The target is a DUF222 domain-containing protein from an unclassified Arthrobacter.

Target sequence: MTIDNDDANLPAQLDSHGVDDSAEVSRSWDHIGAIIVDAALQRRQNYHATVRPRVVALIEAWPDAATTSGFRRHLDTGTLSDVIDWPSPGRLAQVEDMTRVFESQGIETVAELRGALGDHASRAVLREALGAVRHVSPKTLDYIDTLSGVSTGGAVEE

Starting minibinder: NDEFWATPEMKAAMKDVRKLAKELGYTDEEFEEGYNFLKSDGTAPDDVEDVVEDFIMYFKSRQ

Here is the predicted structure of the unmutated complex.
Amino acid sequence: MTIDNDDANLPAQLDSHGVDDSAEVSRSWDHIGAIIVDAALQRRQNYHATVRPRVVALIEAWPDAATTSGFRRHLDTGTLSDVIDWPSPGRLAQVEDMTRVFESQGIETVAELRGALGDHASRAVLREALGAVRHVSPKTLDYIDTLSGVSTGGAVEE
Amino acid sequence: NDEFWATPEMKAAMKDVRKLAKELGYTDEEFEEGYNFLKSDGTAPDDVEDVVEDFIMYFKSRQ
Repeated sequence: MTIDNDDANLPAQLDSHGVDDSAEVSRSWDHIGAIIVDAALQRRQNYHATVRPRVVALIEAWPDAATTSGFRRHLDTGTLSDVIDWPSPGRLAQVEDMTRVFESQGIETVAELRGALGDHASRAVLREALGAVRHVSPKTLDYIDTLSGVSTGGAVEE
Repeated sequence: NDEFWATPEMKAAMKDVRKLAKELGYTDEEFEEGYNFLKSDGTAPDDVEDVVEDFIMYFKSRQ
């Protein structure tokens, strides 16, 4: 039975390099910096070859960037380009601007992000603020739902 | 969005990116594969510099 080899396929799940992605969504992170960088890099890039390795490098280099304030402290060192091996300024600016949105909305943890995206009123406010960031599209906003682990079925609170 | 790709500015930029890809060792076929991949993205392009940076990163990151 090929299904009996699912444990052998669990290395792909553990291939997240120390990020537990056993949550309901396969592309979810419990790390604010990872969510922001993943979202900023996904545009016109191969996910497995280009985006995911750089997000994993970020998590490994900056484990305390799992919160918005932790990510902010690291961003202020000016070393993001080196950590994620991304020299182009456009995506780095997008990361900065999205971080400012999370700061202005009081979002510190992934649980808080998921809560804001799951509440009808706060979801609308947050998505409007993120959507005003250059190059953040409706597709990007929907992808952030996936990255945070919020239900894609809408903003209905449980 | 076909209009964006057909502009003289974008065409001139793609000539430079093709030269870079050749210098990196890509064949013309590999360049066209990358071009079609990047052009098919769901995000509407609105800035030549942003798109060019994406092409450059696409080809450099596959080394």

All structures and binding effects described here come from prediction, not from laboratory tests.

## Variant 1: G42S, A44E, P45E, E53D

Three mutations fall in the binder loop between helices 3 and 4, and E53D falls in helix 4. The starting design cannot be placed reliably, so the old contacts are unknown. The prediction flags a possible affinity gain, and this variant becomes the incumbent, the best design so far.

Binder E45 lies against target R134 and H135, hydrogen-bonding to both, and D53 hydrogen-bonds to target S88. S42 grazes target R44, while E44 finds no lasting partner. Added negative charge may suit this arginine-rich site, but no single mutation can be credited.

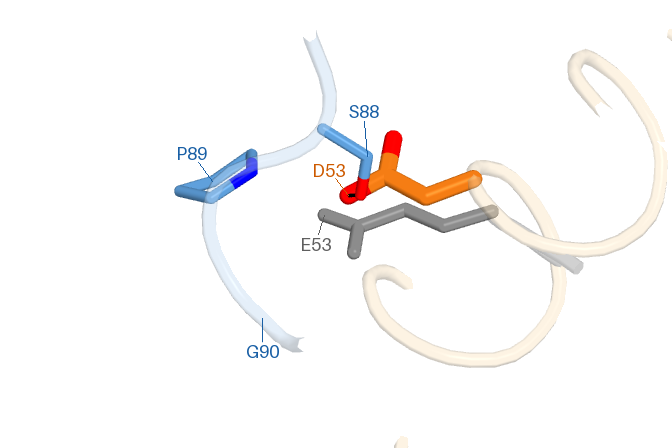
E53D near target S88, P89 and G90, with the old side chain gray, the new one orange and target residues blue. The close-ups each come from a single predicted structure, whose polar contacts are dashed; the description keeps to bonds found in a majority of the models.

## Variant 2: E45M

Binder loop residue E45 contacts target R134 and H135, partly through backbone hydrogen bonds. With methionine here, predicted affinity decreases, and the incumbent stays. The binder loses its defined placement, perhaps because methionine cannot replace the carboxylate's polar interactions.

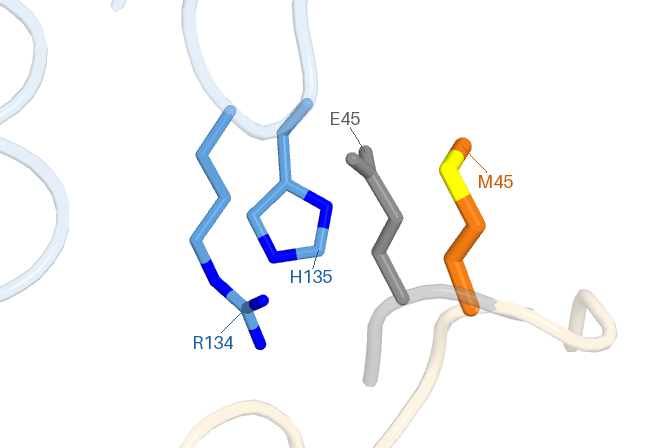
E45M beside target R134 and H135.

## Variant 3: L38W, D41Y, D46Y, Y58L

Binder L38 (helix 3) and D41 (loop) rest against and hydrogen-bond to target R44. Loop residue D46 forms salt bridges with target R43 and R44, and Y58 (helix 4) brushes target Q45.

The variant is predicted to engage the target far less strongly than the incumbent and is dropped. No reliable arrangement emerges. Losing acids and adding bulk around the arginines is a plausible cause, though the effects cannot be separated.

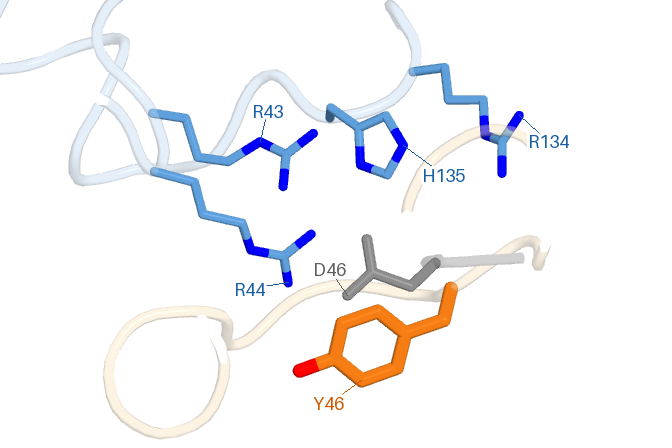
D46Y overlaid on the earlier design's pose, with target R43, R44, R134 and H135.

## Variant 4: E45R

Arginine replaces the binder loop glutamate that meets target R134 and H135. Binding is predicted to be weaker than the incumbent's, so E45 stays. The model no longer settles on a placement. Since neutral methionine also fares worse, the missing carboxylate may matter more than repulsion from target R134.

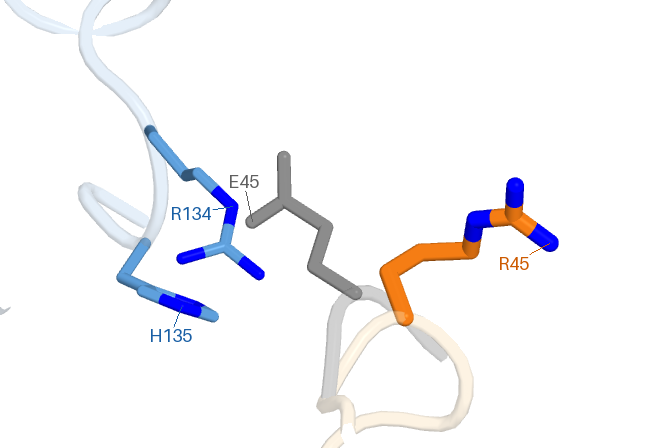
E45R beside target R134 and H135.

## Variant 5: T43L

Binder T43, in the loop, only skims target R43, R44 and H135. Introduced into the incumbent, T43L produces a predicted gain in binding and is kept.

Leucine nestles against target R43 and H135, probably because its longer nonpolar chain covers more of the arginine's stem and the histidine's ring. Binder D41 gains contact with target R43 but loses a hydrogen bond to the R44 backbone. Binder D46 takes over hydrogen bonding to target H135 from D50, which now leans on that residue.

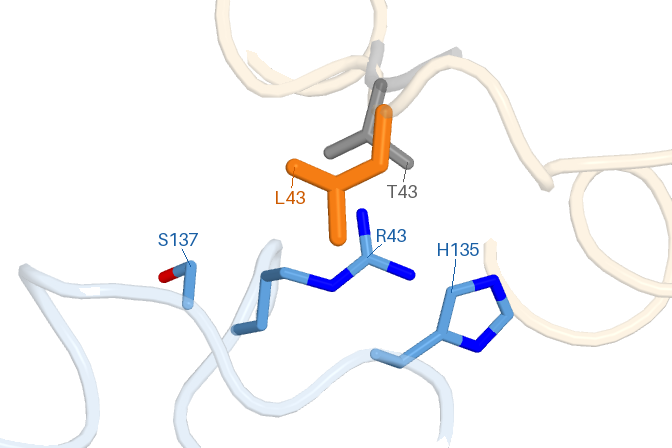
T43L among target R43, H135 and S137.

## Variant 6: L38D

Binder L38, in helix 3, sits against target R44. The model flags a possible large affinity loss for L38D, and leucine is retained.

Aspartate still touches target R44, while binder D41 trades a hydrogen bond with target R43 for one with R44. These small shifts hardly explain the loss. Leucine may support the binder's own fold, and aspartate is a poor helix former.

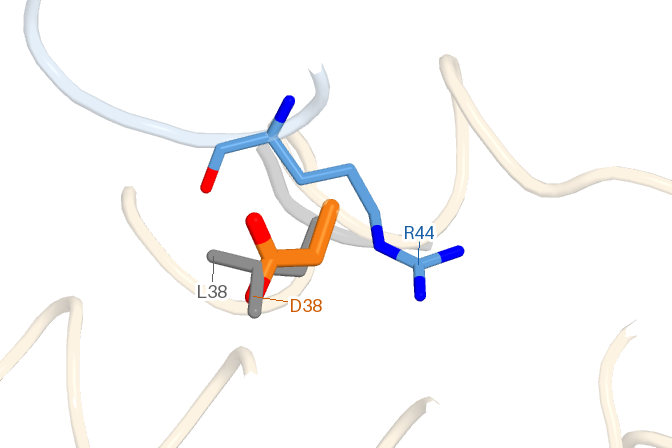
L38D next to target R44.

## Variant 7: E49L

Binder E49, in helix 4, makes glancing contact with target P89. With E49L, affinity is expected to increase, and the variant becomes the incumbent.

Leucine has no persistent target contact, but binder D54 gains a salt bridge with target R43. The benefit is probably indirect, perhaps through a steadier helix.

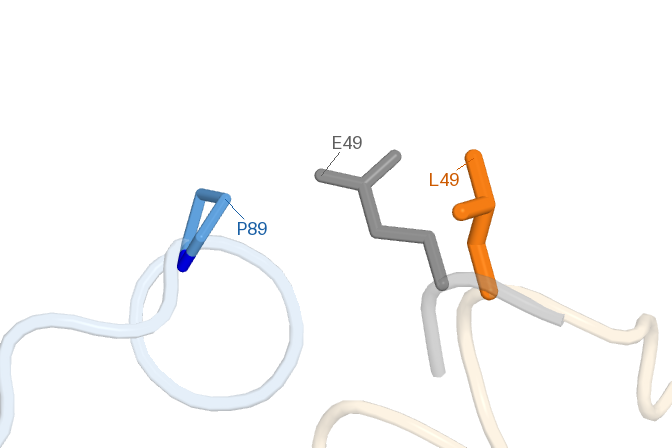
E49L near target P89.

## Variant 8: R62V

Binder R62, at the end of helix 4, lightly touches target N46, A49 and T50. The R62V variant is modelled as engaging the target much less strongly than the incumbent and is discarded.

Valine still grazes target N46 and T50, so the contacts offer little explanation. Its branched side chain may unsettle the helix end.

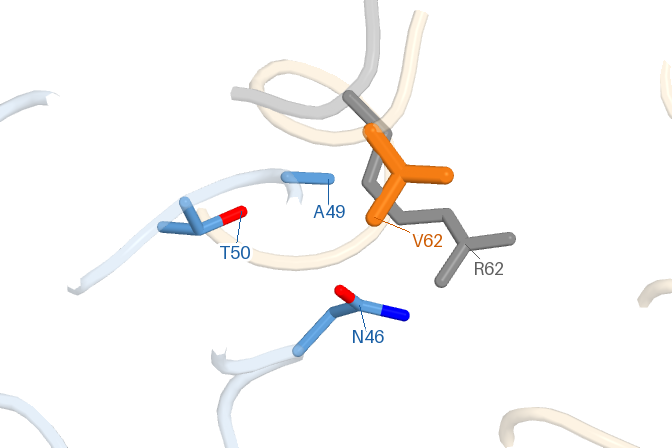
R62V near target N46, A49 and T50.

## Variant 9: K60R

Binder K60, in helix 4, has no stable target partner. This variant is predicted to bind less strongly than the incumbent, so lysine remains. Arginine keeps the charge and likewise finds no partner, leaving the loss unexplained.

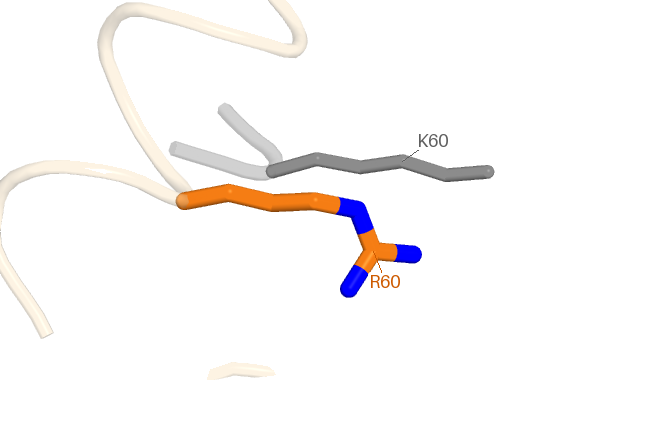
K60R, with no target residue close enough to be drawn.

## Variant 10: L43Y, D46K, S61G, R62K

In the binder loop, L43 now lies against target R43, H135 and S137, while D46 pairs with target R43 and R44 and hydrogen-bonds to H135. In helix 4, S61 hydrogen-bonds to target T50, and R62 skims target N46, A49 and T50.

Together, the mutations produce a large predicted loss in binding, and none is kept. The binder's position becomes uncertain. Reversing a charge beside the arginines is an obvious suspect, but the other mutations may contribute.

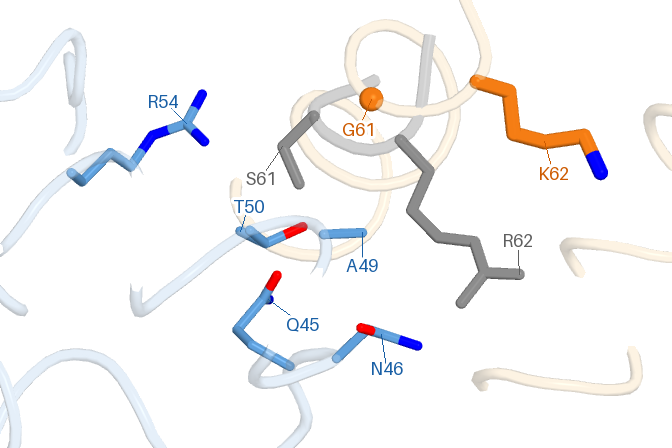
S61G and R62K near target Q45, N46, A49, T50 and R54.

## Variant 11: L43K

Lysine replaces the binder loop leucine that covers target R43, H135 and S137. The prediction flags a possible steep affinity loss, and the incumbent stands. No convincing complex forms in the model. A positive charge beside target R43 probably suits this spot much less than a nonpolar surface does.

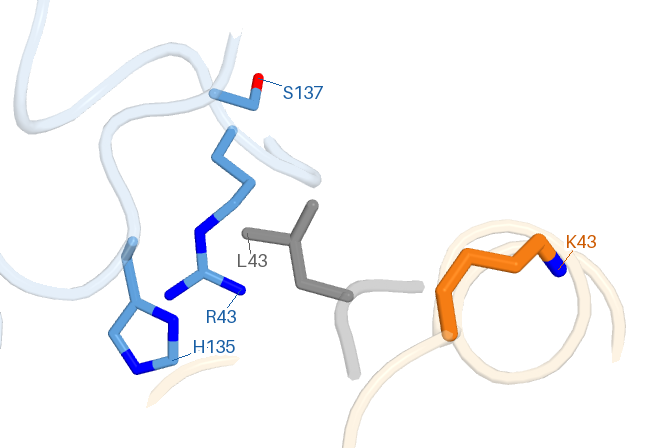
L43K among target R43, H135 and S137.

## Variant 12: S42Y, L43T, E45R, M57E

In the binder loop, S42 now hydrogen-bonds to target R44, L43 contacts target R43, H135 and S137, and E45 meets target R134 and H135. Binder M57, in helix 4, rests on target W86 and P87.

With these mutations, predicted affinity falls sharply, and the variant is set aside. Its placement is unresolved. Threonine at 43 and arginine at 45 have each already fared worse than the residues they replace, so the loss cannot be pinned on S42Y or M57E.

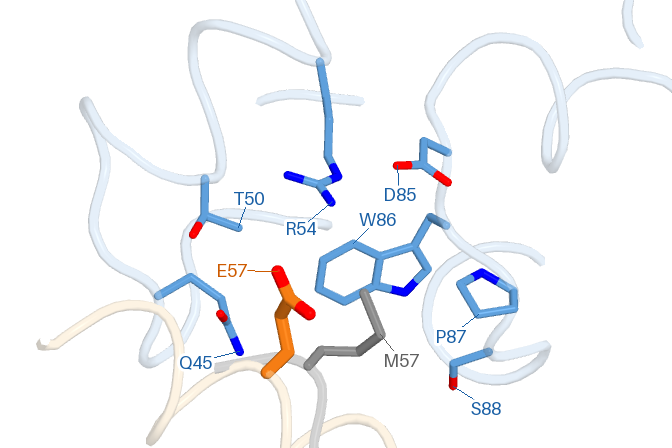
M57E near target W86, P87 and their neighbors.

## Variant 13: S42W

Binder loop residue S42 hydrogen-bonds to target R44. The S42W variant is expected to engage the target far more weakly than the incumbent, so serine stays. The model cannot position this binder reliably. Tryptophan lacks the hydroxyl and may be too bulky for the loop.

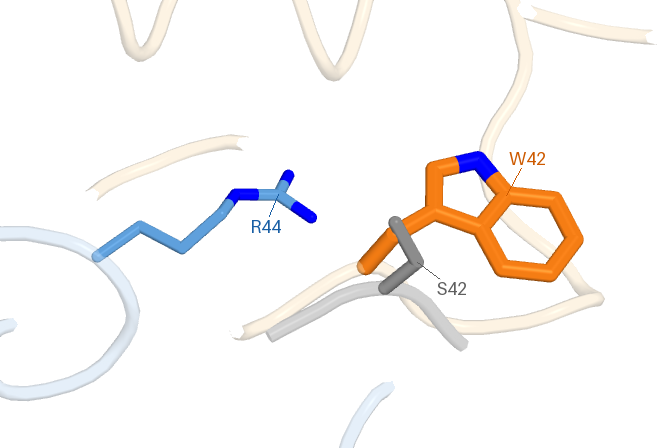
S42W next to target R44.

## Variant 14: D47V

Binder D47, in the loop leading into helix 4, forms a salt bridge with target R134. The variant is computed to bind less strongly than the incumbent and is not kept.

Valine merely brushes target R134. Binder E45 loses its backbone-mediated hydrogen bonds to target R134 and H135, and binder D41 no longer rests against target R43. A nonpolar residue here may disturb the loop.

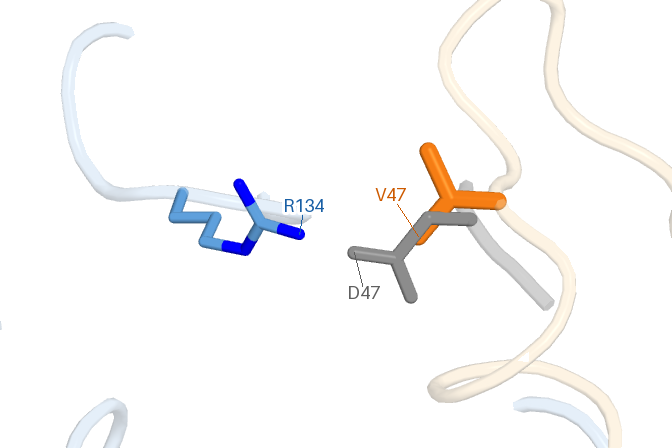
D47V beside target R134.

## Variant 15: D47T

Threonine replaces the same binder aspartate, the partner of target R134. D47T produces a predicted gain in binding and joins the incumbent.

Threonine also only brushes target R134, while binder D41 gains a salt bridge with target R43. The original bridge therefore appears dispensable. Threonine resembles valine in shape, so its hydroxyl probably makes the difference, perhaps by capping helix 4.

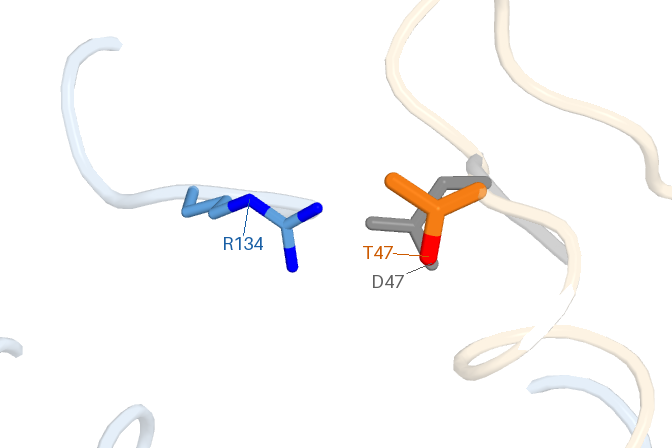
D47T beside target R134.

## Variant 16: D54E

Binder D54, in helix 4, forms salt bridges with target R43, R44 and R91 and a backbone hydrogen bond with target Q45. The model flags a possible large affinity loss for D54E, and aspartate stays.

The variant has no dependable placement. Its charge is unchanged, so the extra methylene probably pushes the carboxylate out of register with the arginines.

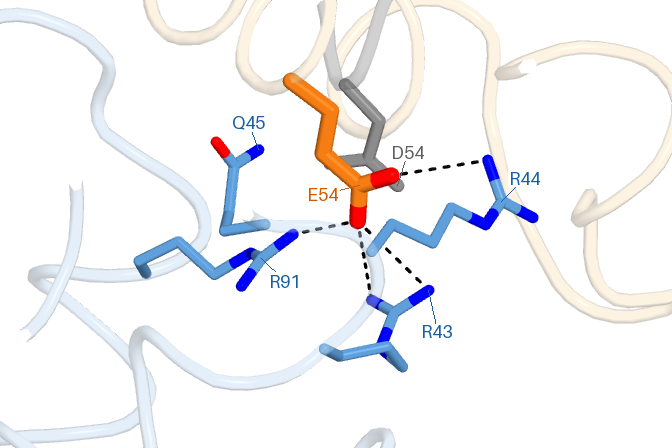
D54E among target R43, R44, Q45 and R91.

## What the target wants

The best design is variant 15, carrying G42S, T43L, A44E, P45E, D47T, E49L and E53D. It has a confidently modelled interface and is predicted to bind far better than the start.

Final sequence: NDEFWATPEMKAAMKDVRKLAKELGYTDEEFEEGYNFLKSDSLEEDTVLDVVDDFIMYFKSRQ

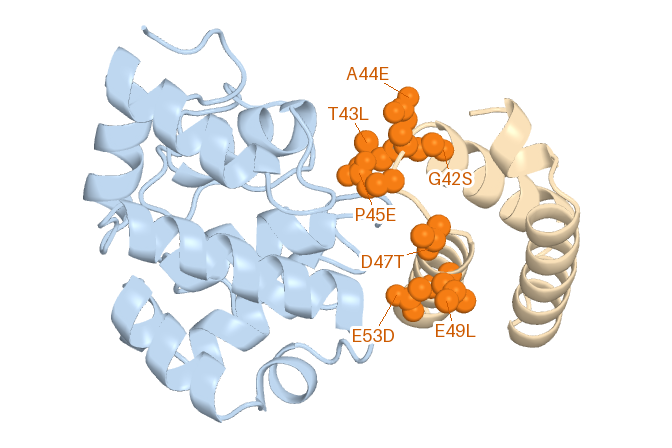
The final complex, with the target pale blue, the binder pale orange and side chains that differ from the start as orange spheres.

The predictions favor well-placed acids facing the target's basic residues. Binder D54 meets target R43, R44 and R91, and its short length appears important. Binder D41 pairs with target R43 and K139, D46 with R43 and R44, and D50 with R134, though none is tested alone. The loop does best with glutamate at 45, small polar residues at 42 and 47, and leucine at 43 against target R43 and H135.

Nonpolar and aromatic contacts surround these charges: binder F37 and L38 on target R44, Y58 on target Q45, and M57 on target W86 and P87. Binder D53 and S61 add hydrogen bonds to target S88 and T50. The predictions also favor L49, K60 and R62, despite little direct contact.

They argue against positive charge at binder 43 or 45, methionine at 45, bulk at 42, valine at 47, aspartate at 38 and a longer acid at 54.